# Tuning an antibody Fv against the SUMO ligase Pli1

Target, from the *Schizosaccharomyces pombe* E3 SUMO-protein ligase Pli1: YSRPFAPVVHSRIRFRKSPFYDILEQFNAPFVVPACVGTRNTISFSFHVTPPALSKLLNDPKQYRVYLFSTPSETIGFGNCLMEFPTPQMELRINNQVAHANYRRLKGKPGTTNPADITDLVSKYAGPPGNNVVIYYMNSTKSYSVVVCFVKVY

Starting Fv: VH: EVQLVESGGGLVQPGGSLRLSCAASGFTFSDYYIHWVRQAPGKGLEWVAYITPYSGYTRYADSVKGRFTISADTSKNTAYLQMNSLRAEDTAVYYCARWGYRAFDIWGQGTLVTVSS VL: DIQMTQSPSSLSASVGDRVTITCRASQSISSYVAWYQQKPGKAPKLLIYYASSLQSGVPSRFSGSRSGTDFTLTISSLQPEDFATYYCQQYDNLPYTFGQGTKVEIK

Binder residues carry the prefix VH or VL, and all others belong to the target. Numbering is sequential along each chain, not by an antibody scheme. Every structure and outcome here is computed, not measured in a lab.

## The site

The Fv covers a helical stretch from Pro51 to Asn59 and its neighbouring loops. VH Tyr33, VH Tyr50 and VH Trp99 gather around Pro51, while VH Tyr101 lies against Leu54 and Leu58, and VL Leu94 and VL Tyr96 meet Pro52. Salt bridges join VH Arg59 to Glu25 and VL Asp92 to Lys56.

Each step modifies the incumbent, the best design so far, and is judged against it.

## Step 1: VH Gly100Arg and VL Ser30Tyr/Tyr50Lys

VH Gly100 grazes Leu54, and VL Ser30 has no stable contact. VL Tyr50, in CDR-L2, rests on Asn59 and hydrogen-bonds to Asp60.

Basically, this combination pushes predicted binding sharply downward, and the incumbent stays. No reliable pose emerges, so contacts cannot show which substitution is responsible.

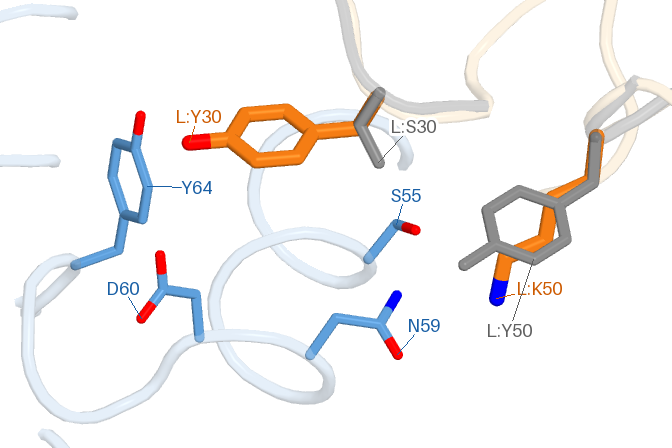
VL Ser30Tyr/Tyr50Lys near Ser55, Asn59, Asp60 and Tyr64, with the old binder overlaid on the new pose, old side chains in gray, new ones in orange and target residues in blue. Throughout, dashed lines are the polar contacts of just the one model drawn; some don't hold up in repeat predictions, and the text doesn't count them.

## Step 2: VH Ser55Phe

VH Ser55, in CDR-H2, lightly brushes Pro128 and Gly130.

Summary for VH Ser55Phe: a large predicted setback, so it is dropped. The Fv can no longer be placed with confidence. A plausible inference is that a bulky, rigid ring does not fit beside this target loop.

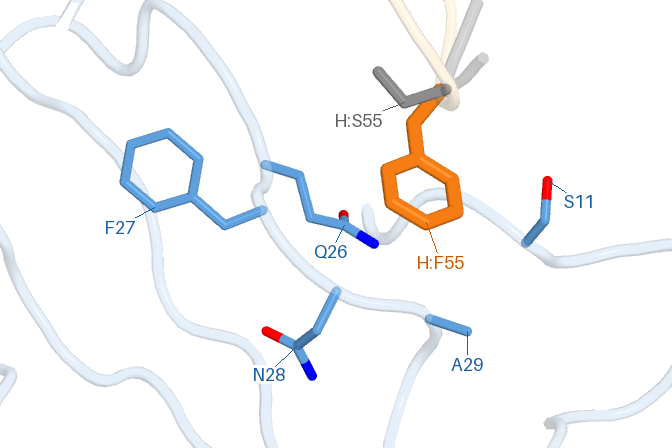
VH Ser55Phe, with the old binder overlaid on the new pose and Ser11, Gln26, Phe27, Asn28 and Ala29 drawn.

## Step 3: VH Tyr54Trp/Gly100Arg and VL Tyr50Lys

VH Tyr54 only just reaches Pro129, as VH Gly100 does Leu54. VL Tyr50 engages Asn59 and Asp60.

The predicted affinity conferred by this trio roughly equals that of the incumbent, which stays. VH Trp54 covers Pro128 and Pro129, while VH Arg100 lies along Leu58 and Tyr125 and hydrogen-bonds to the Lys124 backbone. VL Lys50 keeps the Asn59 contact and forms a salt bridge with Asp60. Other contacts appear too, although VH Thr52 leaves Pro128. Added contacts evidently need not improve a design.

The overlap with step 1 casts suspicion on VL Ser30Tyr, unless VH Tyr54Trp is compensating here.

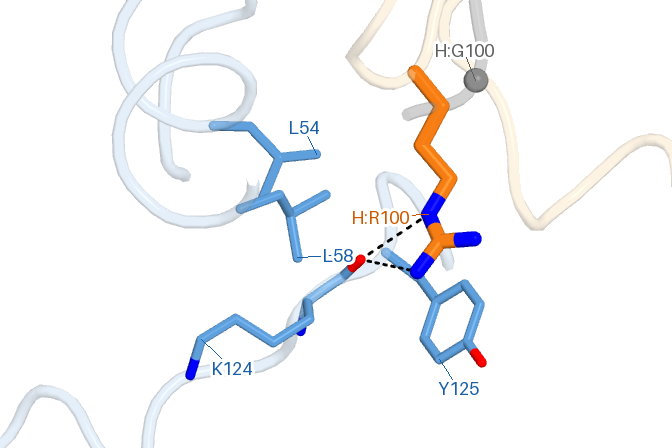
VH Gly100Arg with Leu54, Leu58, Lys124 and Tyr125.

## Step 4: VH Tyr32His/Gly100Arg

VH Tyr32, in CDR-H1, skims Pro128, and VH Gly100, in CDR-H3, skims Leu54.

This pair is a gain for predicted binding and becomes the incumbent. VH Arg100 hydrogen-bonds to the Lys124 backbone and leans on Tyr125, whereas VH His32 hardly reaches Ala126. VH Asp31 gains a backbone hydrogen bond with Ala126, and VH Tyr54 replaces VH Tyr33 and VH Thr52 against Pro128. Arginine's reach may help seat this loop, but neither substitution is tested alone.

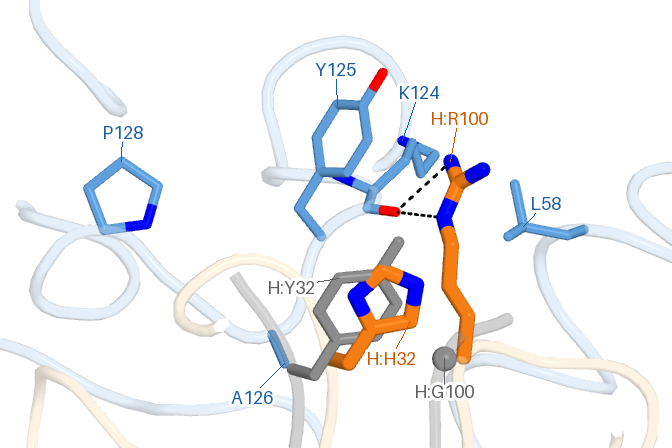
VH Tyr32His/Gly100Arg with Leu58, Lys124, Tyr125, Ala126 and Pro128.

## Step 5: VH His32Tyr/Ser55Arg and VL Tyr50Lys

VH His32 grazes Ala126, and VH Ser55 sits loosely by Ala126, Pro129 and Gly130. VL Tyr50 contacts Asn59 and Asp60.

Basically, this set probably pushes modelled binding downward, and it is not kept. VH Arg55 hydrogen-bonds to the Pro129 backbone and VL Lys50 pairs with Asp60, while VH Tyr32 stays peripheral. VH Tyr54 loses its packing against Pro129, so a large neighbour may disturb it.

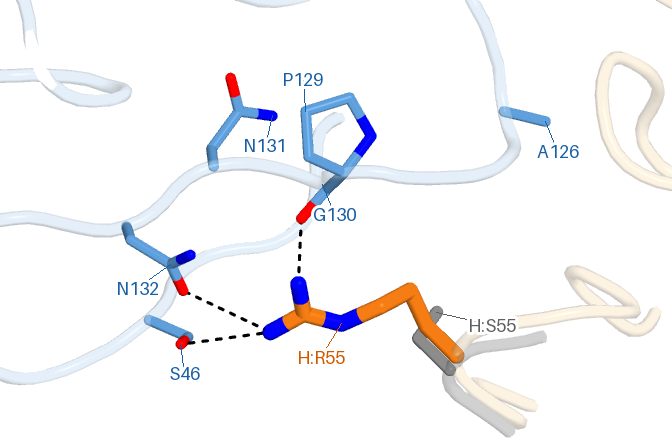
VH Ser55Arg with Ser46, Ala126, Pro129, Gly130, Asn131 and Asn132.

## Step 6: VH His32Tyr/Arg102Asp and VL Tyr50Lys

VH Arg102, in CDR-H3, makes glancing contact with Ser55, as VH His32 does with Ala126. VL Tyr50 meets Asn59 and Asp60.

Summary for these substitutions: a slight predicted setback, leaving the incumbent in place. VH Asp102 only brushes Ser55 and Asn59, and VL Lys50 rests on Asn59 without bridging to Asp60. The new carboxylate might compete for the lysine's charge.

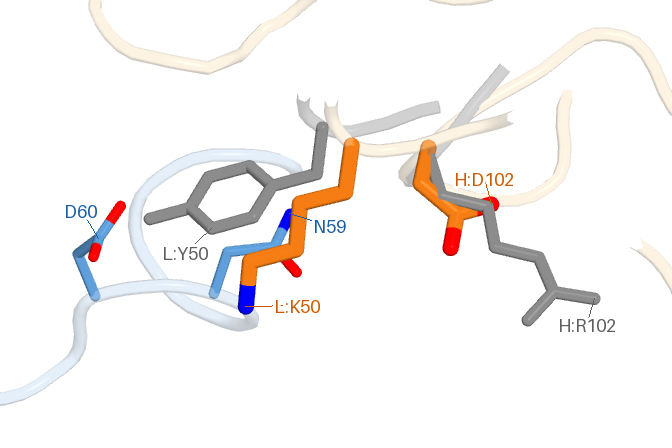
VH Arg102Asp and VL Tyr50Lys with Asn59 and Asp60.

## Step 7: VH His32Tyr/Arg100Leu and VL Tyr50Lys

VH Arg100 holds the Lys124 backbone and Tyr125. VH His32 borders Ala126, and VL Tyr50 touches Asn59 and Asp60.

The computed affinity conferred by this set trails that of the incumbent, so it is discarded. VH Leu100 keeps the Tyr125 contact, but its side chain cannot hydrogen-bond. VL Lys50 bridges to Asp60, and VH Tyr101 comes away from Leu54. A less favorable seating of CDR-H3 is possible, though the cause is not isolated.

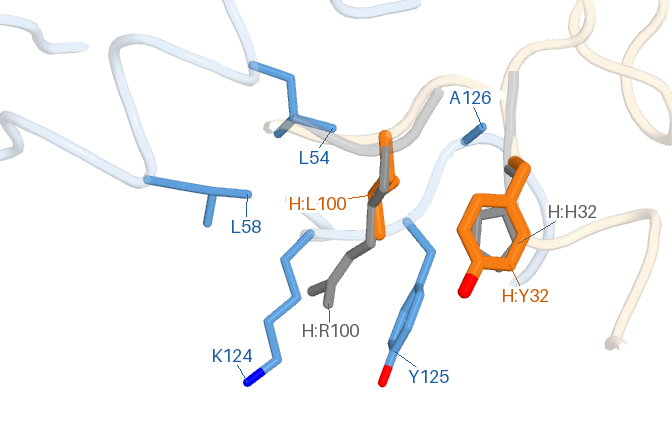
VH His32Tyr/Arg100Leu with Leu54, Leu58, Lys124, Tyr125 and Ala126.

## Step 8: VH His32Tyr/Tyr57Trp and VL Tyr50Lys

VH Tyr57, in CDR-H2, lies against His48. VH His32 still borders Ala126, and VL Tyr50 still meets Asn59 and Asp60.

The combination is a loss for predicted binding and is set aside. VH Trp57 spreads over Ser46, Phe47 and His48, and VL Lys50 pairs with Asp60. However, VH Tyr54 loses Pro129 and VH Tyr101 loses Leu54. The larger ring may gain local contact at the expense of fit elsewhere.

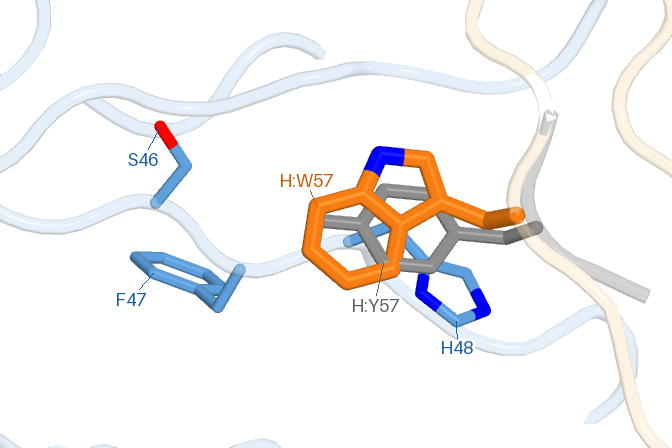
VH Tyr57Trp with Ser46, Phe47 and His48.

## Step 9: VH His32Tyr/Arg100Ser/Arg102Asn and VL Tyr50Lys/Asn93Asp

VH Arg100 engages Lys124 and Tyr125, and VL Tyr50 engages Asn59 and Asp60. VH His32, VH Arg102 and VL Asn93 merely graze Ala126, Ser55 and Pro52, respectively.

Basically, these substitutions push predicted binding upward, and all enter the incumbent. VH Asn102 hydrogen-bonds to Asn59, while VL Lys50 lies on Asn59 and bridges to Asp60. VL Tyr96 picks up Pro51. VH Tyr32 and VL Asp93 remain marginal, and VH Ser100 has no lasting contact, so the arginine's interactions are dispensable here.

Better polar pairing with Asn59 and Asp60 is a likely reason. Yet VL Lys50 also appears in rejected designs, and the credit belongs to the whole set.

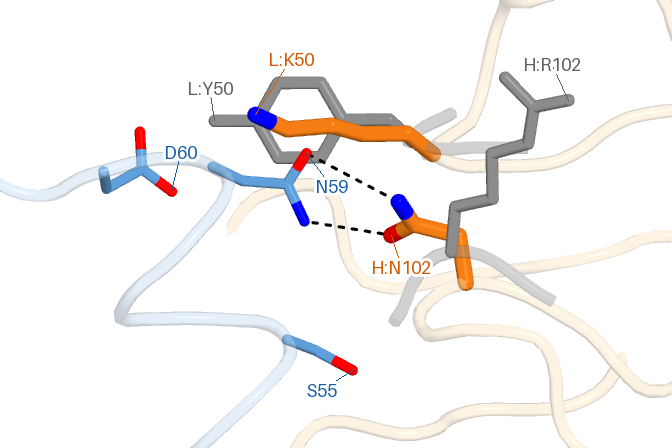
VH Arg102Asn and VL Tyr50Lys with Ser55, Asn59 and Asp60.

## Step 10: VH Tyr50Ile/Thr52Leu/Asn102His

VH Tyr50 hydrogen-bonds to His48 and presses on Pro51. VH Thr52 touches Pro128, and VH Asn102 hydrogen-bonds to Asn59.

Summary for this trio: a severe predicted setback, and the incumbent stands. There is no trustworthy pose to inspect. Isoleucine lacks tyrosine's ring and hydroxyl, which could matter at so central a position, but the other substitutions may contribute.

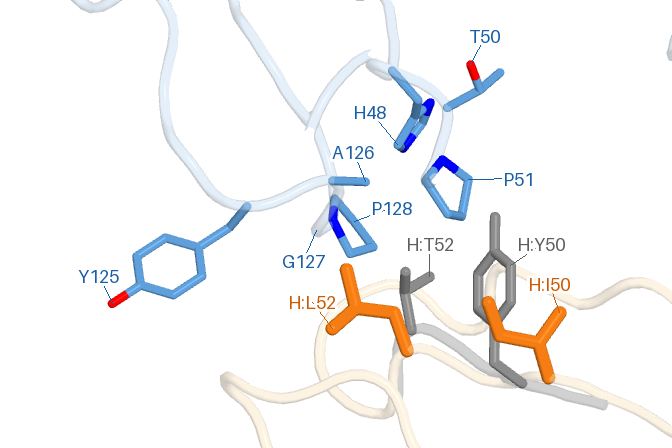
VH Tyr50Ile/Thr52Leu, with the old binder overlaid on the new pose, near His48, Thr50, Pro51 and Tyr125 through Pro128.

## Step 11: VH Ser55Thr and VL Lys50Arg

In this incumbent, VH Ser55 hydrogen-bonds to the Pro128 backbone. VL Lys50 contacts Asn59 and pairs with Asp60.

The predicted affinity conferred by this pair exceeds that of the incumbent, and both are carried forward. VL Arg50 retains the packing and salt bridge while adding hydrogen bonds to the backbone and side chain of Asn59. VH Thr55 gives up its predecessor's bond and just brushes His48. Elsewhere, VH Thr52 meets His48 and VH Tyr101 bonds to the Ala126 backbone, while VH Tyr57 leaves Phe47 and VL Tyr96 leaves Pro51.

Arginine's branched guanidinium can serve Asn59 and Asp60 together, which plausibly helps, although the threonine may also matter.

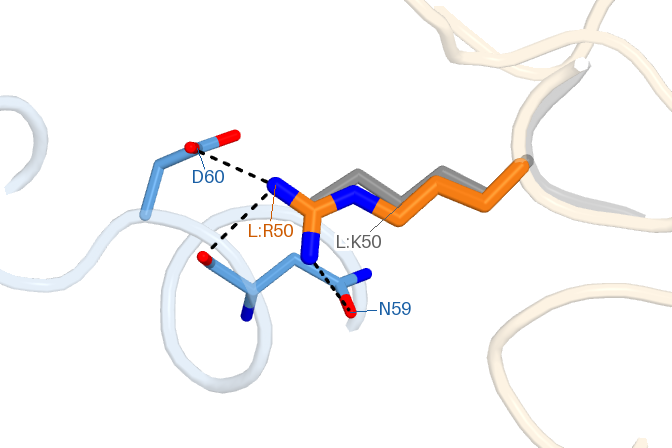
VL Lys50Arg with Asn59 and Asp60.

## Step 12: VL Ser30Asn

VL Ser30, in CDR-L1, has no persistent partner on the target.

VL Ser30Asn is predicted to be roughly binding-neutral and is not adopted. The longer side chain grazes Asp60, Gln63 and Tyr64, presumably too lightly to matter.

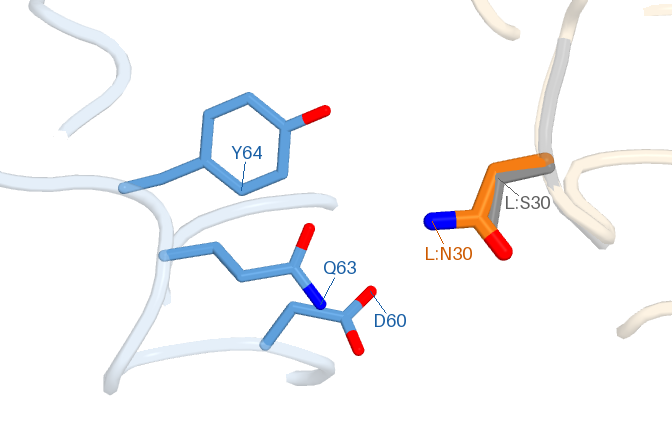
VL Ser30Asn with Asp60, Gln63 and Tyr64.

## Step 13: VL Ser31Asn

VL Ser31 also lacks a stable target contact.

Basically, VL Ser31Asn leaves predicted binding about where it is, so the serine stays. The asparagine finds no partner either, which likely explains the result. VH Tyr101 loses its bond to Ala126 without evident cost.

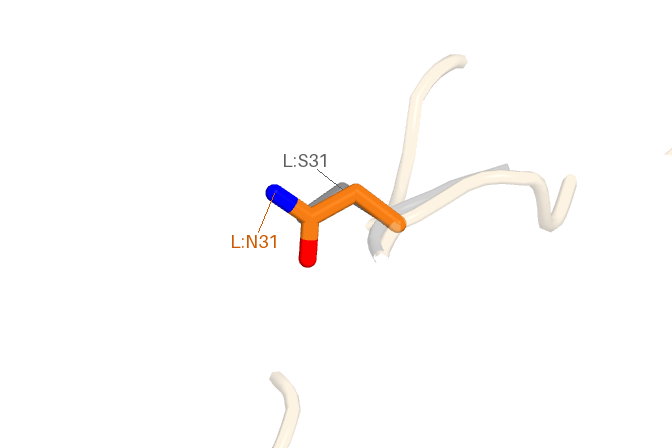
VL Ser31Asn, with no target residue near enough to draw.

## Step 14: VL Ser30Asn/Ser31Asn

Neither serine steadily touches the target.

Summary for the pair: an essentially neutral change in predicted binding, and the incumbent remains. VL Asn30 skims Asp60, Gln63 and Tyr64, while VL Asn31 stays unengaged. VH Thr55 takes over His48 from VH Tyr50 and VH Thr52, and VH Tyr101 trades Leu54 for Asn59. These exchanges may cancel out.

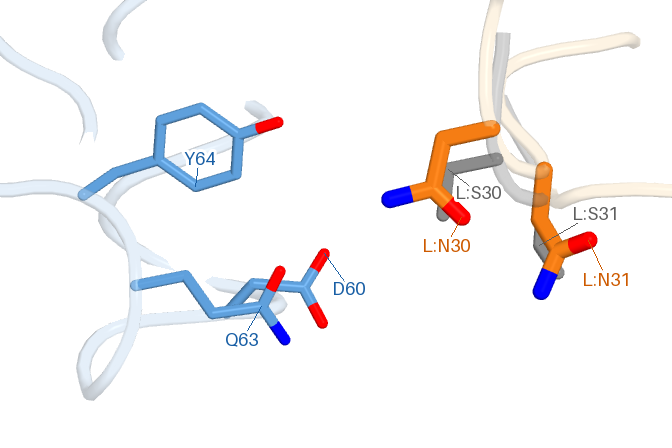
VL Ser30Asn/Ser31Asn with Asp60, Gln63 and Tyr64.

## The resulting design

The best design is the one from step 11: VH: EVQLVESGGGLVQPGGSLRLSCAASGFTFSDYYIHWVRQAPGKGLEWVAYITPYTGYTRYADSVKGRFTISADTSKNTAYLQMNSLRAEDTAVYYCARWSYNAFDIWGQGTLVTVSS VL: DIQMTQSPSSLSASVGDRVTITCRASQSISSYVAWYQQKPGKAPKLLIYRASSLQSGVPSRFSGSRSGTDFTLTISSLQPEDFATYYCQQYDDLPYTFGQGTKVEIK

It differs from the start by VH Ser55Thr/Gly100Ser/Arg102Asn and VL Tyr50Arg/Asn93Asp. Its predicted binding is far better than the starting Fv's, with moderate confidence in the modelled interface.

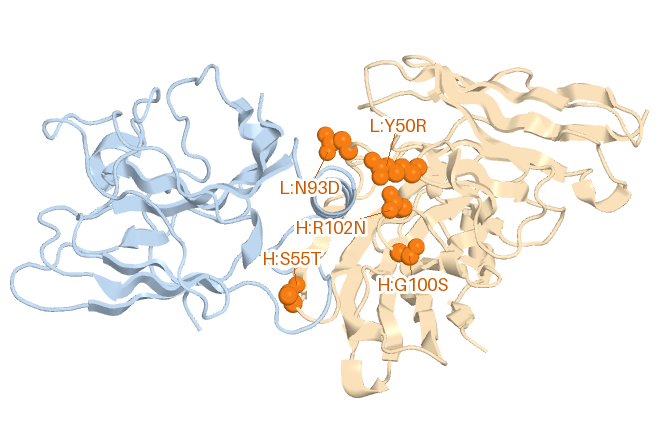
The final complex, with the target in pale blue, the binder in pale orange and side chains that differ from the start as orange spheres.

## What this target wants

The predictions favor a largely aromatic core over the helical stretch: VH Tyr33 and VH Tyr50 on Pro51, VH Tyr101 on Leu54 and Leu58, VL Leu94 and VL Tyr96 on Pro52, and VL Tyr32 and VL Tyr91 around Ser55. VH Tyr54 and VH Tyr57 cover the loops at Pro128 and His48.

Around that core they favor matched polar groups, notably VL Arg50 facing Asn59 and Asp60, with a neutral amide at VH 102. The salt bridges from VH Arg59 to Glu25 and VL Asp92 to Lys56 persist. A small hydroxyl side chain suits VH 55, serine suffices at VH 100 in this setting, and asparagine at VL 30 or VL 31 adds nothing evident.

The clearest thing to avoid is phenylalanine at VH 55. The predictions also disfavor combinations containing VH Ile50/Leu52/His102, VH Trp57, VH Leu100 or VL Tyr30, probably VH Arg55, and slightly VH Asp102, although none of these is tested alone.